The surface this binder covers, on a PadR family transcriptional regulator from Myxococcota, centres on a helix that exposes a glycine, a tyrosine and a proline, with charged side chains toward either end. Beside it, strands contribute a tryptophan and a lysine.

The target sequence is: MQDDLHKEASAWRSQLRKGTLELAVLLLLRRGRRYGLEIVDVLNEAGLGISEGSIYPLLSRLKAEKKVTTEWVQAEAGHAHKYYELTDHGRQTCSLLLEAWRDYVAAFDRLAGKKG

The starting design, a 94-residue minibinder, is: GRREVRREFLKLVQIWQRILRKNGVKAPEEDAKLEESAKRILKAKSPGEAERIVLEGIDAMLEVIIENGVLDEDSPDIQELAEQIDATFAATRA

Modelled complex:
Amino acid sequence: MQDDLHKEASAWRSQLRKGTLELAVLLLLRRGRRYGLEIVDVLNEAGLGISEGSIYPLLSRLKAEKKVTTEWVQAEAGHAHKYYELTDHGRQTCSLLLEAWRDYVAAFDRLAGKKG
Amino acid sequence: GRREVRREFLKLVQIWQRILRKNGVKAPEEDAKLEESAKRILKAKSPGEAERIVLEGIDAMLEVIIENGVLDEDSPDIQELAEQIDATFAATRA
């Protein structure tokens, strides 16, 4: 009974993550280039519950859509990081998606009775 | 270790191969490169080198999937691929 409600909420949060993950990644990259593990760590610290298995398919799609570019950067001791950086198209996409998100949140706030 | 990383990477390649077969996609050159990558993992001189080989392989697998229009994040096969990506990276960081 209470376990069923938590499972339902978890499934709903999963759907929300799928629908908003691109915007989250674009917002992070707007602040500066990052490599994949960095993106995962920062988004998880923000509470989004994201894994490499979710991030890398998305990043690959963003590259194919020309919203990001990539560069391999050699780090110390043989480590290398693949950095992702927004293109101009990526920045425009980020701005449009963020505006749409803000409108969506405002509409839900009105439905919930939030006072202005 | 490197043996565990290779095992998890090969599981990932097998899932990818199944996805390609189910969708009628043939990538014999990339198949061969991924098998060679598995051998290179055993010879990696550091955990960082093994992780780079894994990431290069994942990039290649995903490029083929995307170029052929078969990436559907809701499909069970893509979900299984994502889970194995996680397992393979976990092995590189053990």

All structures and effects on binding here are computational predictions, not measurements.

The binder's third helix lays Arg52, Leu55, Leu62 and Ile66 across target Trp72, Tyr56, Pro57 and Ser60, while its Asp59 pairs with target Lys82. The fourth helix brings Asp86, Phe89 and Arg93 to the region around target Glu52 and Gly53. In the connecting loop, Glu73 and Asp74 reach target Arg61 and Lys18, respectively. Each mutant is made from the best design so far, the incumbent.

In the Gln79Asn mutant, recognition of the target is predicted to be intact. Gln79, on the binder's fourth helix, only grazes target Lys18, and asparagine, one methylene shorter, makes no lasting contact. So marginal a touch seems to be worth little, and the starting design remains the incumbent.

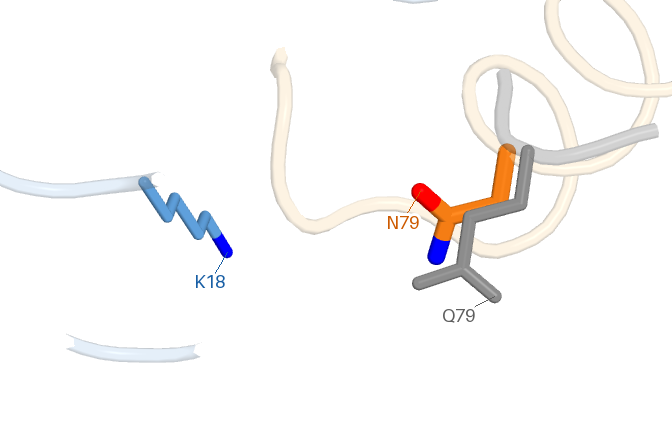
Gln79Asn beside target Lys18, with the old side chain gray, the new one orange and the target's residues blue. These views use one predicted model apiece and draw its polar contacts as dashes; a bond that most other predictions lack is treated as absent in the text.

If Val70Leu is engineered into the binder, the target is expected to find it a tighter partner. Neither side chain at this loop position holds a contact with the target, so the contacts do not explain the gain. Leucine may suit the loop's conformation better than a beta-branched valine, but that is conjecture. Leu70 is carried forward.

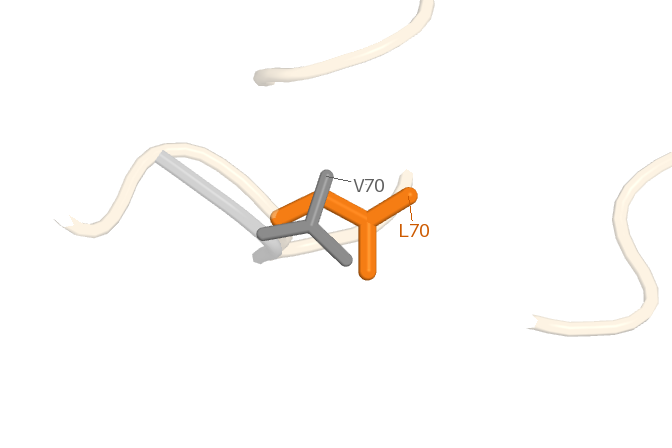
Val70Leu, with no target residue near enough to be drawn.

Predicted affinity after Glu73Arg is essentially unchanged. In the incumbent, binder Glu73 now only brushes target Arg61. Arginine instead lies against target Lys18 and hydrogen bonds to its backbone, while binder Leu71 picks up target Arg61. The loop apparently has no need of a negative charge here, but the new contacts bring no net benefit, and the substitution is not kept.

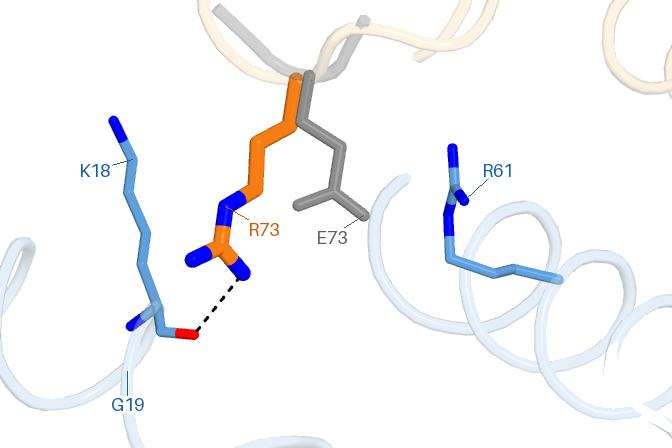
Glu73Arg with target Lys18, Gly19 and Arg61.

In the presence of Arg93Asn, modelled binding appears unaffected. Arg93, near the binder's C terminus, forms a salt bridge with target Glu52, whereas asparagine keeps no hold on the target. An ion pair at the end of a helix may do little more than repay its cost in desolvation and lost mobility. The incumbent stands.

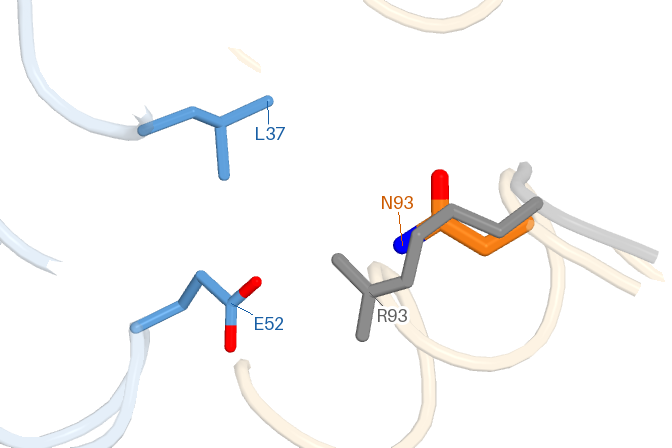
Arg93Asn with target Leu37 and Glu52.

The Arg93Lys mutant is likewise predicted to recognise the target about as well as the incumbent. Lysine preserves both the positive charge and the bridge to target Glu52. Since keeping and removing that bridge come out alike, it probably bears little of the load. Arg93 stays.

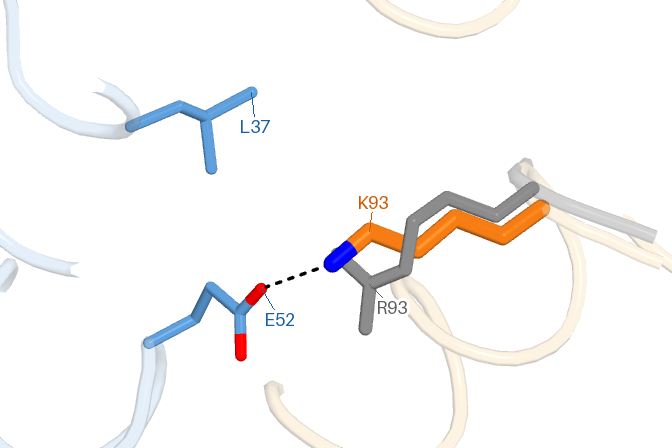
Arg93Lys with target Leu37 and Glu52.

With Glu73Leu, the binder is predicted to become a tighter partner. In place of a glutamate skimming target Arg61, leucine settles onto target Pro57 and Leu58. Elsewhere, binder Ile66 gains target Ala64 and binder Leu55 gains target Lys82. Around target Glu52, binder Ile85 loses its packing, and the nearby like charge becomes binder Glu51 instead of Asp86. Given that arginine at position 73 made no difference, the likely benefit is covering a nonpolar patch that neither charged residue used. Leu73 joins Leu70 in the incumbent.

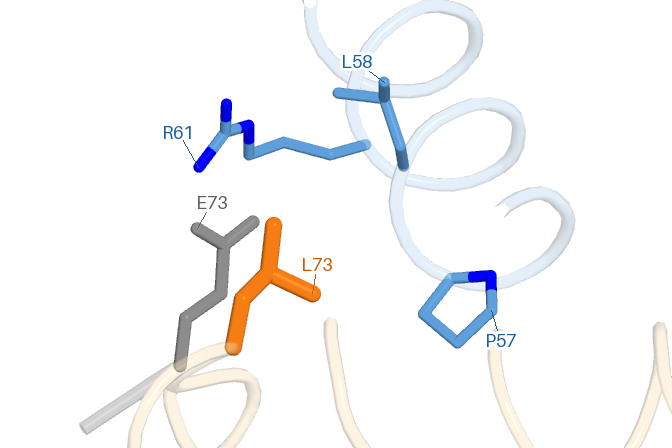
Glu73Leu with target Pro57, Leu58 and Arg61.

Computed affinity after Glu63Asp is about the same. This shortens an acid on the binder's third helix, and neither version engages the target. Binder Ser46 gains a hydrogen bond to the backbone of target Ala77, and binder Leu55 slips off target Lys82, with no evident net effect. Glu63 is retained.

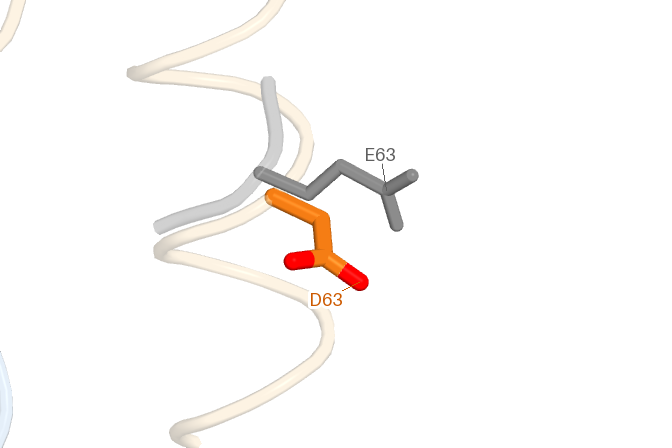
Glu63Asp, with no target residue within drawing distance.

With Ile65Leu present, predicted binding appears unaffected. Neither isomer makes a steady contact with the target from this position on the third helix. In the adjacent binder loop, Leu73 takes over from Leu71 against target Arg61, which looks like an even exchange. The incumbent is unchanged.

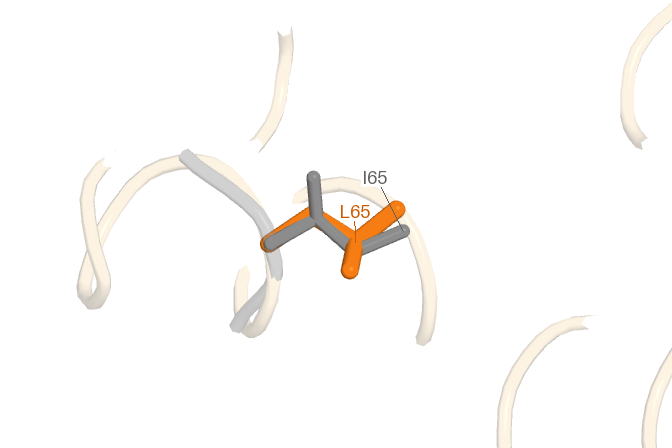
Ile65Leu, with no target residue close enough to show.

In the Lys26Thr mutant, computed recognition of the target is intact. Position 26 lies in a binder loop outside the contact surface, and neither lysine nor threonine engages the target. The contact between binder Leu55 and target Lys82 again disappears without apparent cost, suggesting that it is dispensable. Lys26 stays.

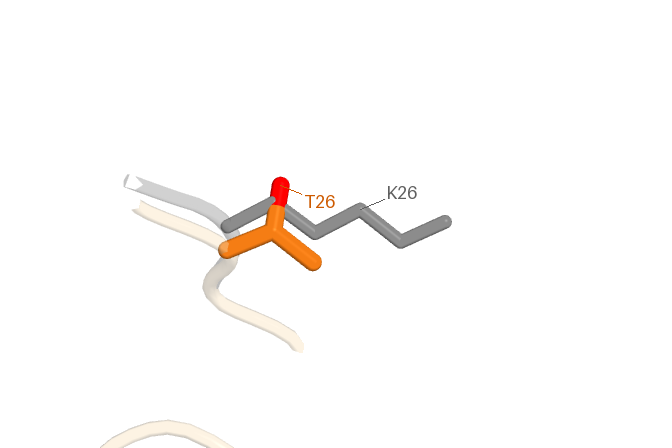
Lys26Thr, with no target residue near enough to appear.

If Ala82Gly is introduced, the target is expected to find the binder much the same partner. Ala82, on the fourth helix, rests against target Gly53, and removing its methyl group leaves only a glancing touch. Binder Asp59 replaces Leu55 in packing against target Lys82, and binder Leu73 adds target Arg61. Either the methyl matters little or these shifts compensate. The alanine is kept.

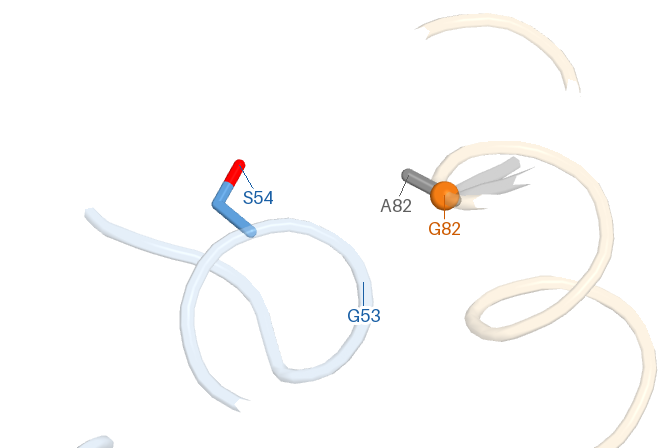
Ala82Gly with target Gly53 and Ser54.

Predicted affinity after Phe89His is sharply reduced. From the fourth helix, Phe89 lies against both Glu52 and Tyr56 of the target. Histidine stays on that glutamate, and even hydrogen bonds to it, but loses the tyrosine. Binder Asp86 also replaces Glu51 as the like charge near target Glu52, and binder Leu55 leaves target Lys82. The simplest reading is that a smaller, polar ring cannot replace phenylalanine's packing on the tyrosine, even with a hydrogen bond added. Phe89 remains.

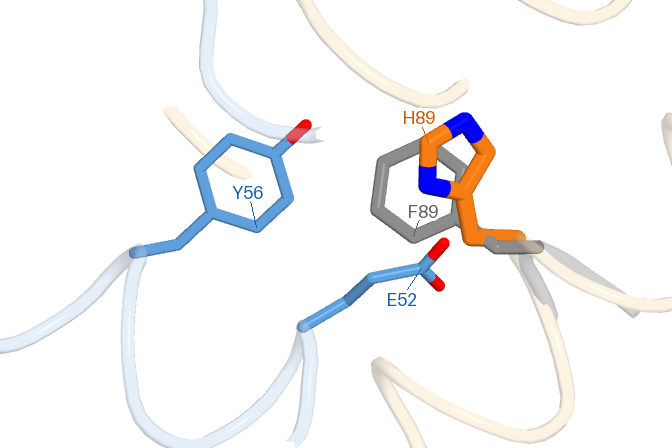
Phe89His with target Glu52 and Tyr56.

In the presence of Arg52Ile, modelled binding appears unaltered. Binder Arg52, on the third helix, leans on target Trp72, and isoleucine does the same. The indole seems to accept a plain hydrocarbon neighbour as readily as a cationic one. With nothing gained, the incumbent keeps its arginine.

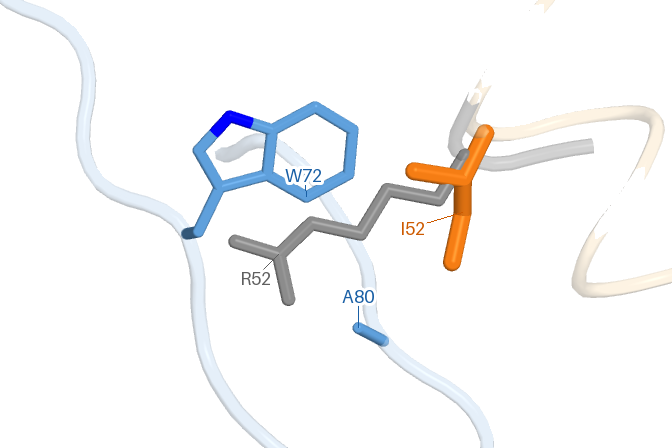
Arg52Ile with target Trp72 and Ala80.

In the Asp74Val mutant, recognition of the target is predicted to be poorer. Binder Asp74 forms a salt bridge from the loop to target Lys18, and valine offers no contact in its place. Losing that pair is the likely cause, though valine may also disturb the loop. Trading an acid for a hydrophobe helped at neighbouring position 73, but there the new side chain had a surface to cover. Asp74 is retained.

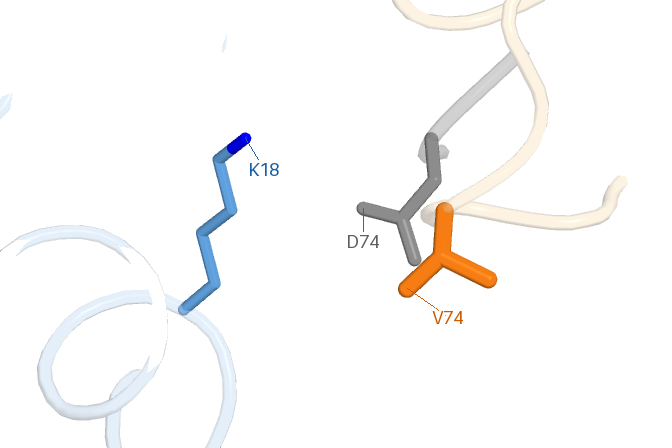
Asp74Val with target Lys18.

With Leu55Phe built in, the target is predicted to find the binder a tighter partner. Leu55, on the third helix, touches target Tyr56, Trp72 and Lys82, and phenylalanine keeps the two aromatic partners. Target Tyr56 also gains packing from binder Ile58 and a hydrogen bond from binder Asp59, while binder Glu51 no longer sits near the like charge of target Glu52. In exchange, binder Ala82 leaves target Gly53, and binder Asp86 loses its bond to the backbone of target Glu52. The gain plausibly comes from a closer fit around the tyrosine, shared among several residues. Phe55 enters the incumbent.

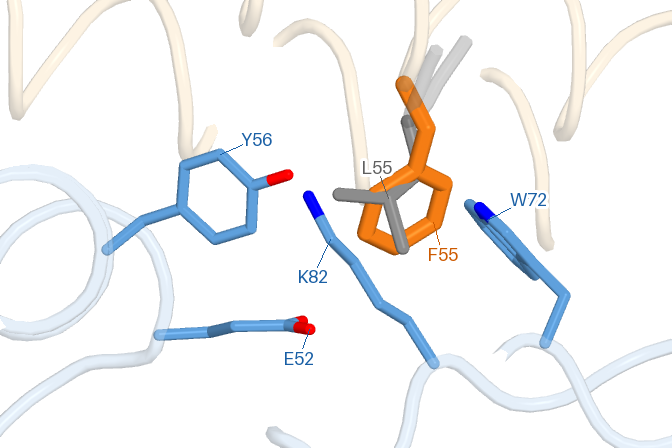
Leu55Phe with target Glu52, Tyr56, Trp72 and Lys82.

Computed affinity after Asp59Val is greatly reduced. This third-helix aspartate now does two jobs, hydrogen bonding to target Tyr56 and pairing with target Lys82. Valine can do neither, although it packs against target Trp72 and Lys82. The interface shifts as well: binder Arg52, Ile58 and Leu62 lose target Trp72, Tyr56 and Ser60, respectively, while binder Glu63 takes up the lysine and binder Leu71 and Ala82 meet target Ser60 and Gly53. The replacement salt bridge does not rescue the mutant, which suggests that the carboxylate's exact placement helps seat the helix. Asp59 stays.

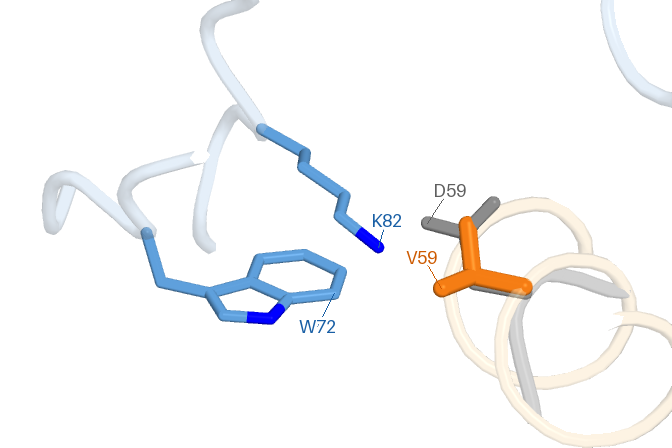
Asp59Val with target Trp72 and Lys82, the old binder laid onto the new pose.

In the presence of Phe55His, predicted binding appears unaffected. Histidine still lies against target Tyr56 and Trp72, and adds a hydrogen bond to the tyrosine. The same substitution was very costly at binder position 89, where the tyrosine contact was lost. Here both rings keep their partners, and since leucine fared less well than phenylalanine, a flat ring may matter more than hydrophobicity alone. The incumbent keeps Phe55.

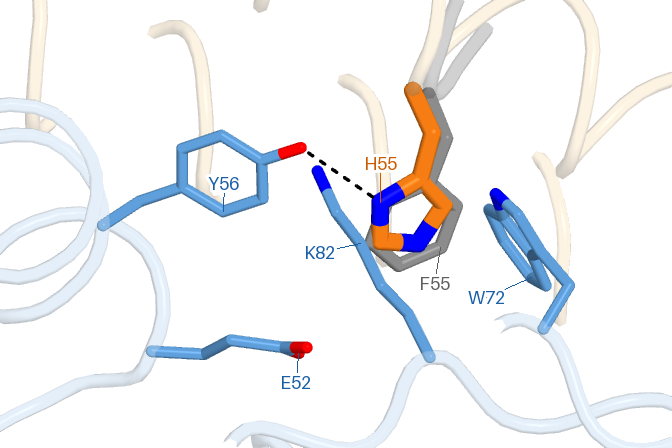
Phe55His with target Glu52, Tyr56, Trp72 and Lys82.

In the Asp86Leu mutant, modelled recognition of the target is far poorer. Asp86, on the fourth helix, hydrogen bonds to target Ser51 and to the backbone of target Gly53, where a target helix begins. Such a site suits a carboxylate, because the amides of a helix's first turn lack partners within it. Leucine cannot accept hydrogen bonds and only skims target Glu52 and Gly53, so a specific anchor is probably lost with little in return. Asp86 is kept.

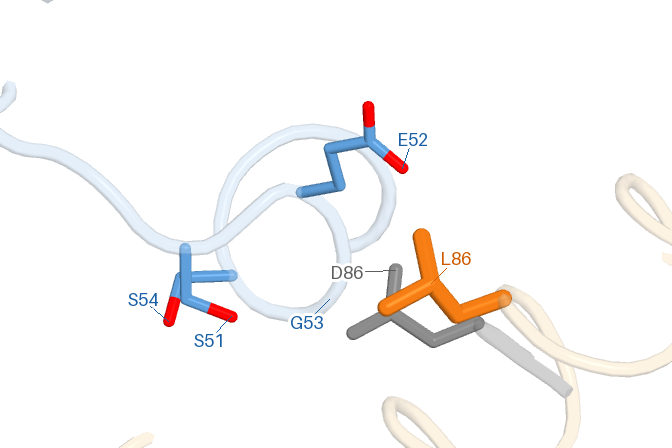
Asp86Leu with target Ser51, Glu52, Gly53 and Ser54.

The best design overall is Leu55Phe/Val70Leu/Glu73Leu, which is predicted to bind far better than the starting design and has a confidently modelled interface.

Its sequence is: GRREVRREFLKLVQIWQRILRKNGVKAPEEDAKLEESAKRILKAKSPGEAERIVFEGIDAMLEVIIENGLLDLDSPDIQELAEQIDATFAATRA

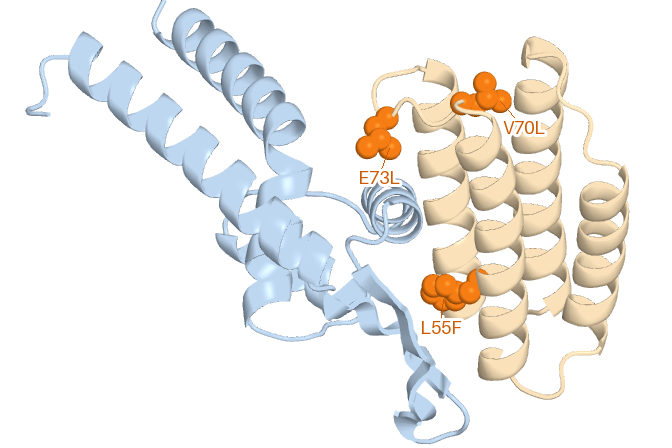
The whole final complex, with the target pale blue, the binder pale orange and the Leu55Phe/Val70Leu/Glu73Leu side chains as orange spheres.

The predictions favor a binder that surrounds target Tyr56. That means an aromatic ring at binder position 55, either phenylalanine or histidine, reaching target Trp72 as well, and phenylalanine at binder position 89. Binder Ile58, Leu62 and Ile66 extend the packing along the target helix, though none was substituted. They also favor two well-placed binder carboxylates, Asp59 between target Tyr56 and Lys82, and Asp86 at target Ser51 and Gly53. In the binder loop, they prefer leucine at 73, over target Pro57 and Leu58, and leucine at 70, for reasons the contacts leave open. Aspartate is preferred to valine at 74, although its salt bridge is not among the final model's contacts.

Binder positions 26, 52, 63, 65, 79, 82 and 93 tolerate the substitutions tried without predicted benefit. The changes to avoid are those that give up the aromatic packing at 89 or put an aliphatic side chain in place of the aspartate at 59, 86 or, less severely, 74. In these models, the target rewards a hydrophobe that covers nonpolar surface, provided the binder's polar anchors stay in place.